A tyrosine on a surface loop was the landmark of this site on the lysozyme inhibitor LprI-like N-terminal domain-containing protein from Pseudomonadota. Beside it lay a nonpolar patch of leucine, methionine and valine, bordered by charged side chains.

Target sequence: MQGVPAQSEDTADPIDKALRACLAADRGQSTAGMVECLGIAYEAWDRELNRTYDQLMRSLDQASRDKLRAAQRQWLVFRDADMAFQRQEFVAGNGKYGTLAGVTLASDNVETIRRRVMTLRAYLGPD

Starting minibinder, 93 residues: SNADKLSDADINQVVDIYNDYVAPDDDPEKKKKAKALSISEKVEYLKKKAKEYRDAIASGKIKGTAVIERFIRLAEMQAFVYEQQVANELNAQ

Predicted complex (target, then binder):
Amino acid sequence: MQGVPAQSEDTADPIDKALRACLAADRGQSTAGMVECLGIAYEAWDRELNRTYDQLMRSLDQASRDKLRAAQRQWLVFRDADMAFQRQEFVAGNGKYGTLAGVTLASDNVETIRRRVMTLRAYLGPD
Amino acid sequence: SNADKLSDADINQVVDIYNDYVAPDDDPEKKKKAKALSISEKVEYLKKKAKEYRDAIASGKIKGTAVIERFIRLAEMQAFVYEQQVANELNAQ
Repeated sequence: MQGVPAQSEDTADPIDKALRACLAADRGQSTAGMVECLGIAYEAWDRELNRTYDQLMRSLDQASRDKLRAAQRQWLVFRDADMAFQRQEFVAGNGKYGTLAGVTLASDNVETIRRRVMTLRAYLGPD
Repeated sequence: SNADKLSDADINQVVDIYNDYVAPDDDPEKKKKAKALSISEKVEYLKKKAKEYRDAIASGKIKGTAVIERFIRLAEMQAFVYEQQVANELNAQ
């Protein structure tokens, strides 16, 4: 099936499926609509990040919780700084990505948070 | 014919991103040929390139740098939306 971002995965996450459906609907049929769909996906991944983090914290002993909390705090600082840099480069430098600057920024932001969720899920594994 | 739909300019921009950032050292004649394709041909070209890069990354033949991965996501997304627009227009008529 011709897919949308991350469509090469063998098993599609419900959030990825919802993004594909949004992009296929009338609302997703413009550059502005694509940005809206990606924003919805970002918010869904953000909720999933918080849920996964809480689940992982409950599964760890205190020393491990302290280390994960510190790592997550730094990741959040990084995410915010990275988004600010990308906004400057893509939006202020519009000539590089033209009318796709907004879509590019939104797509990168979704991938950044999605990837963090996958990392935290891996920590939850059998161990 | 709607000005707020995925425009020809958006598809052209993805080809330019490929030429400028993903394959900057490619043969100038190949780049010129890619820019001259029709919009539907550009969409097929981008889908083919995205698949080639995904396969090359999966096999370890190339490294999935941020620039390459960004291109893959843009190419797949723009091609998908373009094809949905075409399908929707056909169903409406």

The binder met the target mainly through its first and fourth helices. Helix 1 lay along the loop carrying the tyrosine, Y97, while helix 4 ran from the target's D108 across M34 toward A24. Every structure was predicted, and every effect came from comparing computed interfaces, not from measurement. Each step mutated the binder and was judged against the parent sequence, the best design up to that point.

## Step 1: position 54

The first mutation was R to M at position 54, in helix 3, where the arginine had no consistent contact with the target. It rendered the binder less potent in the prediction and was dropped. The methionine touched the target's Q7, but that contact did not explain the decline.

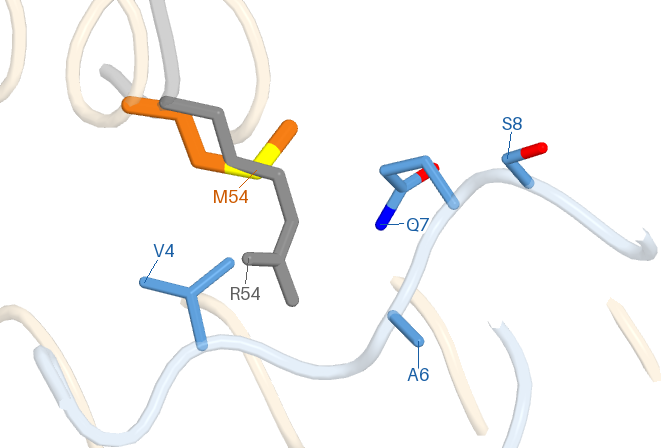
R to M at position 54 near the target's V4, A6, Q7 and S8, with the old side chain gray, the new one orange and target residues blue. Here and below, any dashes link polar atoms that lie close in one sampled model; some don't hold up in repeat predictions, and the text doesn't count them.

## Step 2: position 77

M to I at position 77 altered a helix 4 residue nestled among the target's L23, M34, L38 and V103. Predicted affinity fell sharply, and the parent sequence stayed. The variant could not be placed reliably on the target. Isoleucine is nonpolar too, but shorter and branched near the backbone, so it probably could not fit this pocket as flexible methionine did.

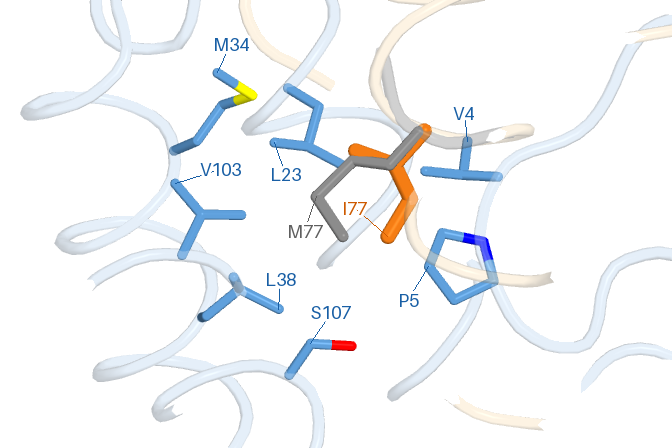
M to I at position 77, overlaid on the parent's pose, with the target's L23, M34, L38 and V103.

## Step 3: positions 17 and 85

This step paired I to Q at position 17 with Q to A at position 85. The isoleucine had rested against the target's Y97, and the glutamine had touched Q29 and hydrogen-bonded to it. The pair greatly weakened modelled affinity and was discarded. No trustworthy pose emerged. A polar amide may have been a poor partner for the tyrosine ring, though the two mutations' effects could not be separated.

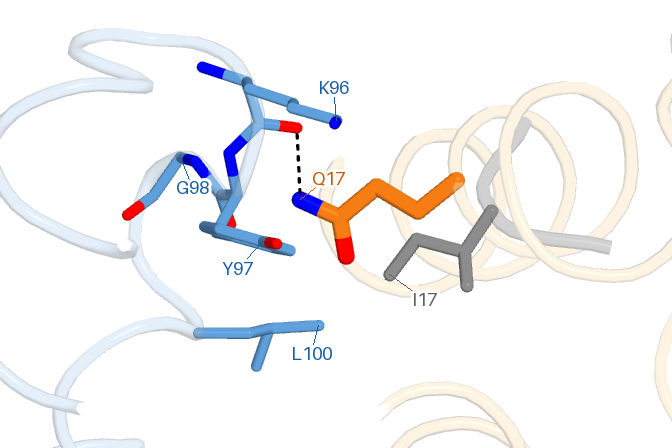
I to Q at position 17, beside the target's K96, Y97, G98 and L100.

## Step 4: positions 13 and 88

Q to W at position 13 came with N to S at position 88. The glutamine had hydrogen-bonded to the backbone of the target's K96 and leaned on Y97 and L100, while the asparagine only grazed A24, D26 and Q29. The binder was predicted to be far less potent, so neither was kept. Its placement was uncertain. Bulky tryptophan may have crowded the loop, although it was not tested alone.

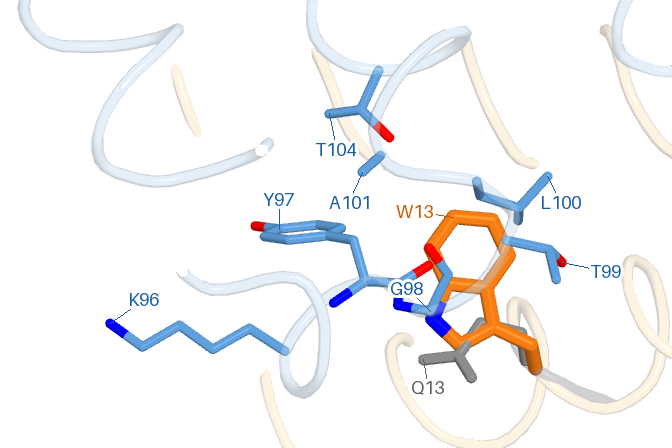
Q to W at position 13, overlaid on the parent's pose, with target residues K96 to A101 and T104.

## Step 5: position 78

Q to L at position 78 replaced a helix 4 glutamine lying against the target's M34. Computed affinity increased, and this variant became the parent sequence. The leucine touched both M34 and L100. A nonpolar side chain probably suited these oily surroundings better than an amide, which is costly to strip of water. The gain came despite lost hydrogen bonds from the binder's D10 to T31 and its R70 to Y97.

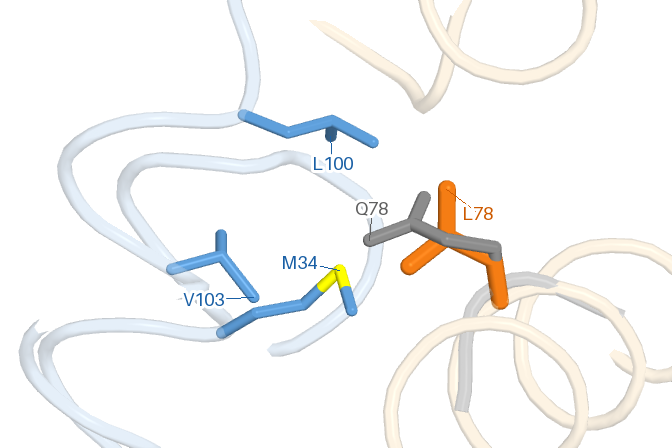
Q to L at position 78, with the target's M34, L100 and V103.

## Step 6: positions 9 and 85

A to K at position 9 accompanied Q to M at position 85. The alanine had brushed the target's T99, and the glutamine had hydrogen-bonded to Q29. Predicted affinity was left about where it was, and the parent stood. The lysine remained marginal to the interface, while the methionine lay against Q29 without the hydrogen bond, suggesting that this bond was dispensable.

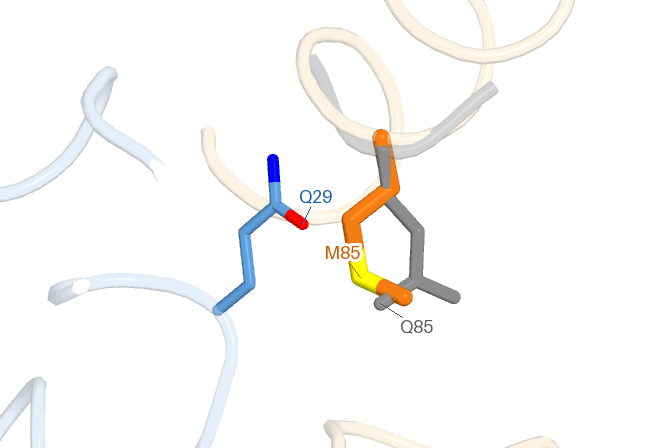
Q to M at position 85, next to the target's Q29.

## Step 7: positions 14 and 74

The mutations were V to T at position 14 and L to I at position 74. The valine had just reached the target's L100, and the leucine had contacted Y97 and T104. The modelled binder was neither clearly more nor less potent, so the parent was retained. The threonine met L100, as did the binder's I17, and the new isoleucine touched V103 in place of the leucine's partners. Gains and losses may have balanced.

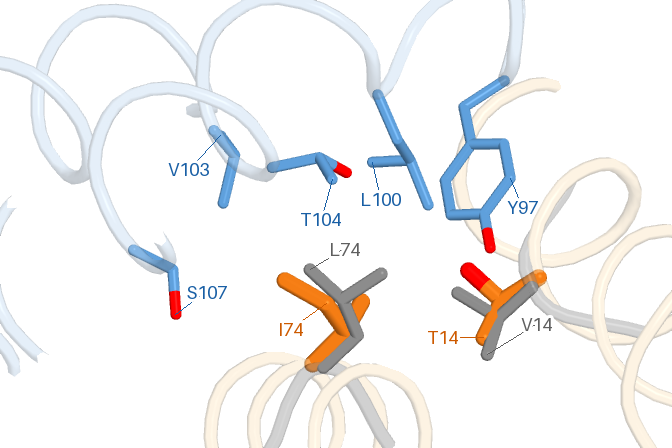
V to T at position 14 and L to I at position 74, with the target's Y97, L100, V103 and T104.

## Step 8: positions 58 and 84

A to K at position 58 was combined with Q to R at position 84. The alanine, in helix 3, had no regular target partner, and the glutamine touched the target's A24. Expected affinity roughly matched that of the parent, which stayed. The lysine found no partner, and the arginine kept the A24 contact. Neither charge formed a salt bridge with the target, plausibly why little changed.

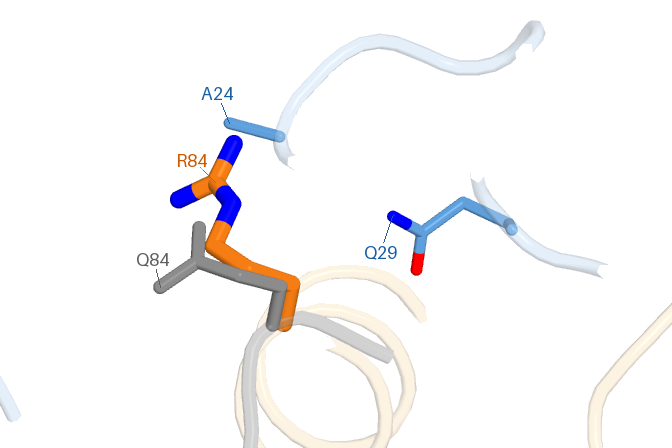
Q to R at position 84, near the target's A24 and Q29.

## Step 9: positions 54 and 76

R to I at position 54 and E to D at position 76 replaced residues that both touched the target's P5 in the current parent. The pair left computed affinity essentially as it was and was not adopted. The isoleucine made no lasting contact, while the aspartate formed a salt bridge with the target's R20. That bridge may have merely offset the lost contacts, or been too exposed to water to add much.

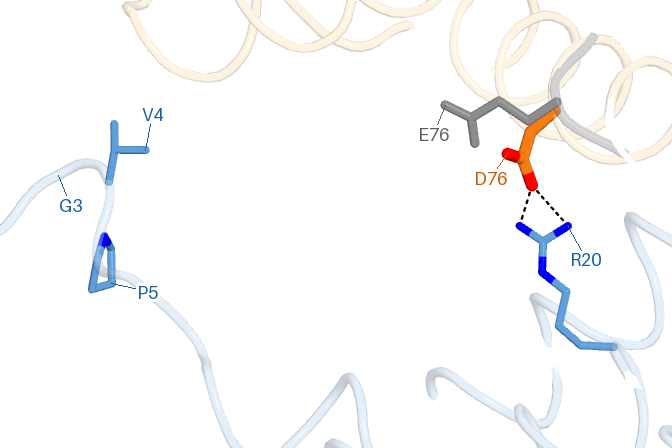
E to D at position 76, with the target's G3, V4, P5 and R20.

## Step 10: positions 9 and 14

A to K at position 9 returned, now with V to L at position 14. The old residues had only skimmed the target's T99 and L100, respectively. The pair rendered the binder more potent in the prediction, and both entered the parent sequence. The lysine still just brushed T99, whereas the longer leucine settled against L100. The binder's D10 also gained contact with T31, and its M77 with V103. Fuller nonpolar coverage of L100 was a plausible reason, but neither mutation was tested alone.

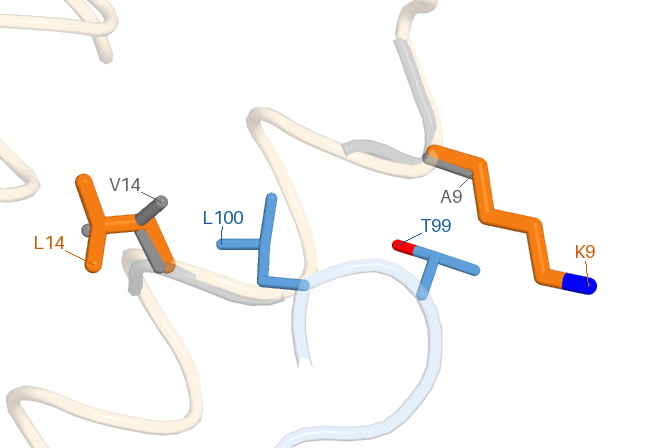
V to L at position 14 and A to K at position 9, with the target's T99 and L100.

## Step 11: positions 58 and 77

A to Q at position 58, away from the interface, came with M to F at position 77, in the pocket of the target's L23, M34, L38 and V103. Modelled affinity decreased, and both were rejected. The glutamine found no partner. The phenylalanine reached L19 but lost V103, and the binder's Y21 parted from Y97. Together with step 2, this suggested that the pocket selected for shape as well as hydrophobicity, though here the mutation was not isolated.

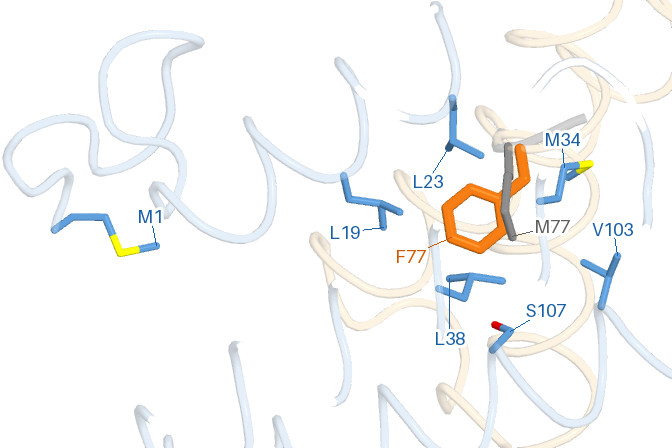
M to F at position 77, among the target's L19, L23, M34, L38 and V103.

## Step 12: position 78

L to I at position 78 changed the leucine that spanned the target's M34 and L100. Predicted affinity held about level, and leucine stayed. The isoleucine kept M34 but not L100, implying that the benefit in step 5 owed more to nonpolar character beside M34 than to reaching L100.

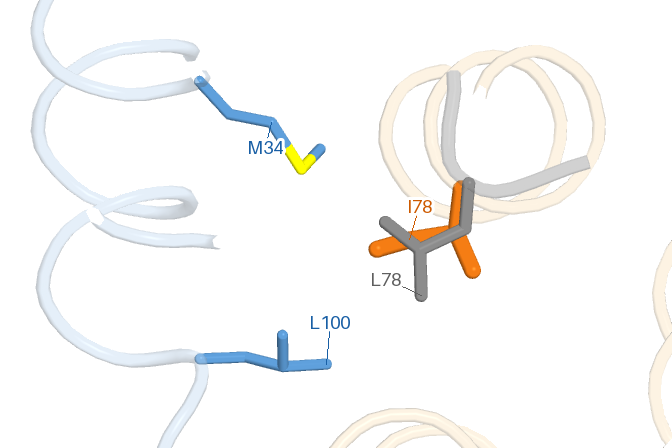
L to I at position 78, with the target's M34 and L100.

## Step 13: positions 17 and 58

I to F at position 17 was joined by A to M at position 58. The isoleucine had touched the target's Y97 and L100, and the alanine had no steady partner. The binder was computed to be less potent, and the parent remained. The methionine stayed clear of the target, while the phenylalanine kept Y97 but exchanged L100 for K96. The binder's Y21 and L74 lost Y97, although its Q13 and R70 regained hydrogen bonds to the loop. The larger ring may have disturbed packing around the tyrosine, if it was the mutation responsible.

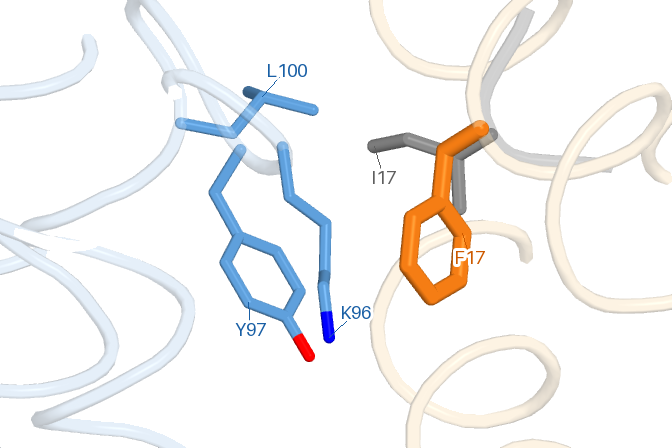
I to F at position 17, with the target's K96, Y97 and L100.

## Step 14: positions 10 and 73

This step made D to Q at position 10 and R to F at position 73. The aspartate had touched the target's T31 and L100 and hydrogen-bonded to T99. The arginine had a hydrogen bond to S107 and a salt bridge to D108, and lay near E111 and the like-charged R115. Predicted affinity dropped steeply, and the pair was discarded. The glutamine kept T31 and L100 but lost the hydrogen bond, while the phenylalanine touched G3, V4 and S107. These nonpolar contacts apparently could not replace the polar links lost at the two positions.

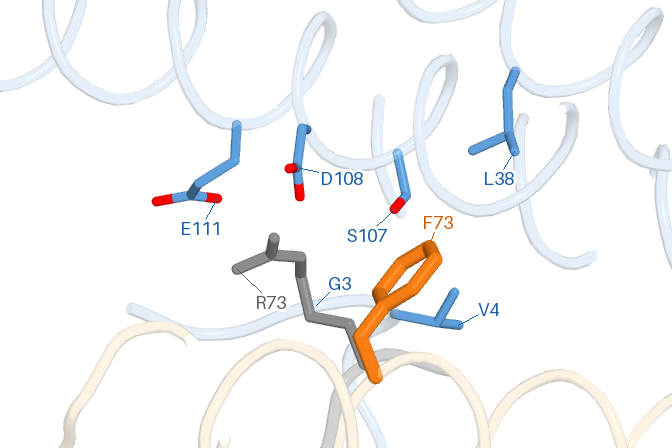
R to F at position 73, with the target's G3, V4, S107, D108 and E111.

## Step 15: positions 54 and 70

R to H at position 54 accompanied R to Y at position 70. The first arginine had no stable target contact in this parent. The second lay along the target's F90, Y97 and T104 and formed a salt bridge with D108. The mutations greatly weakened modelled affinity and were not kept. The histidine found no partner. The new tyrosine still touched F90, T104 and D108 but lost Y97 and the salt bridge, suggesting that bulk could not substitute for charge, though position 54 may have contributed.

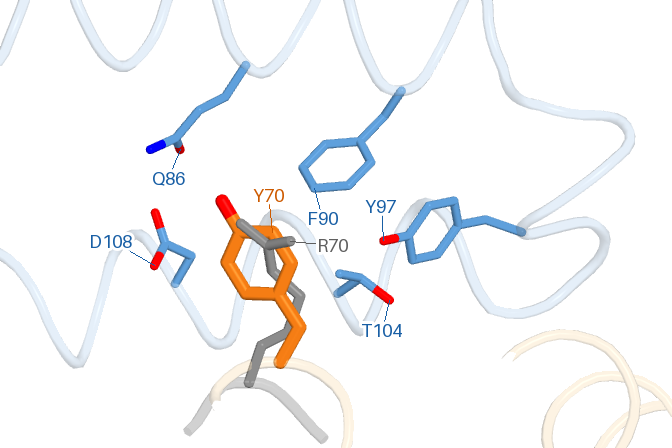
R to Y at position 70, with the target's F90, Y97, T104 and D108.

## Step 16: positions 54 and 70

The same arginines, one unpartnered and one bridging to the target's D108, were changed by R to L at position 54 and R to D at position 70. The binder was predicted to be much less potent, and the parent stood. The leucine made no steady contact. The aspartate paired with the target's R115 but sat close to the negative D108 and E111, and the pose shifted, breaking the backbone hydrogen bond between the binder's L6 and the target's Q29. Lost attraction and added repulsion were likely causes, although position 54 again changed too.

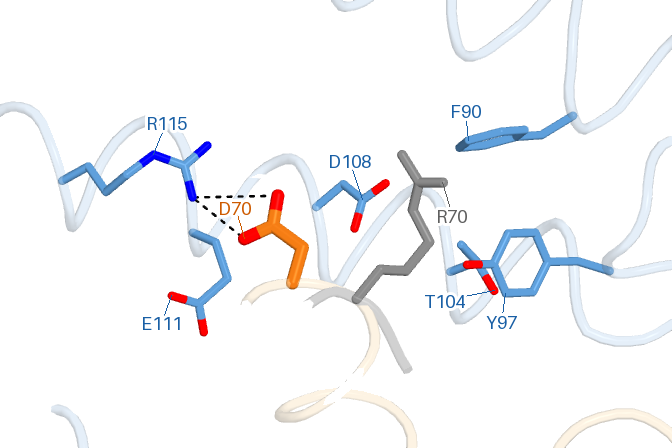
R to D at position 70, with the target's F90, Y97, D108, E111 and R115.

## The resulting design

The best design was the parent sequence from step 10, carrying A to K at position 9, V to L at position 14 and Q to L at position 78. Its interface was modelled with confidence, and its predicted binding was far better than that of the starting design.

Final sequence: SNADKLSDKDINQLVDIYNDYVAPDDDPEKKKKAKALSISEKVEYLKKKAKEYRDAIASGKIKGTAVIERFIRLAEMLAFVYEQQVANELNAQ

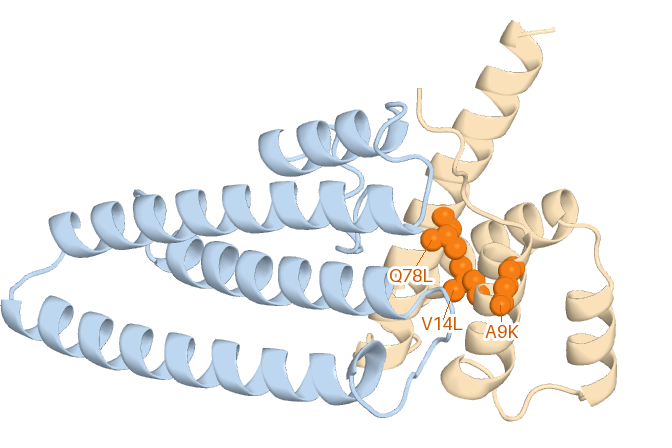
The whole final complex, with the target pale blue, the binder pale orange and side chains that differ from the start as orange spheres.

## What the target asked of a binder

The predictions favored a closely fitted nonpolar center. Binder position 77 did best with methionine among the target's L23, M34, L38 and V103, and position 78 with leucine or isoleucine beside M34. The binder's F80 and V81 extended this surface but were never varied. Along the target's Y97 and L100, the favored design placed glutamine at 13, leucine at 14 and isoleucine at 17.

Around that center, the predictions favored arginines at binder positions 70 and 73 facing the target's D108, and aspartate at 10 hydrogen-bonding to T99, though this evidence came from paired mutations. Positions 74, 76, 84 and 85 tolerated the substitutions in steps 6 to 9 without predicted gain, and helix 3 offered no evident benefit.

The computed results argued against isoleucine at 77 and methionine at 54. Less directly, they argued against aromatic rings at 13, 17 or 77, a polar amide at 17, and removing or reversing the positive charge facing D108.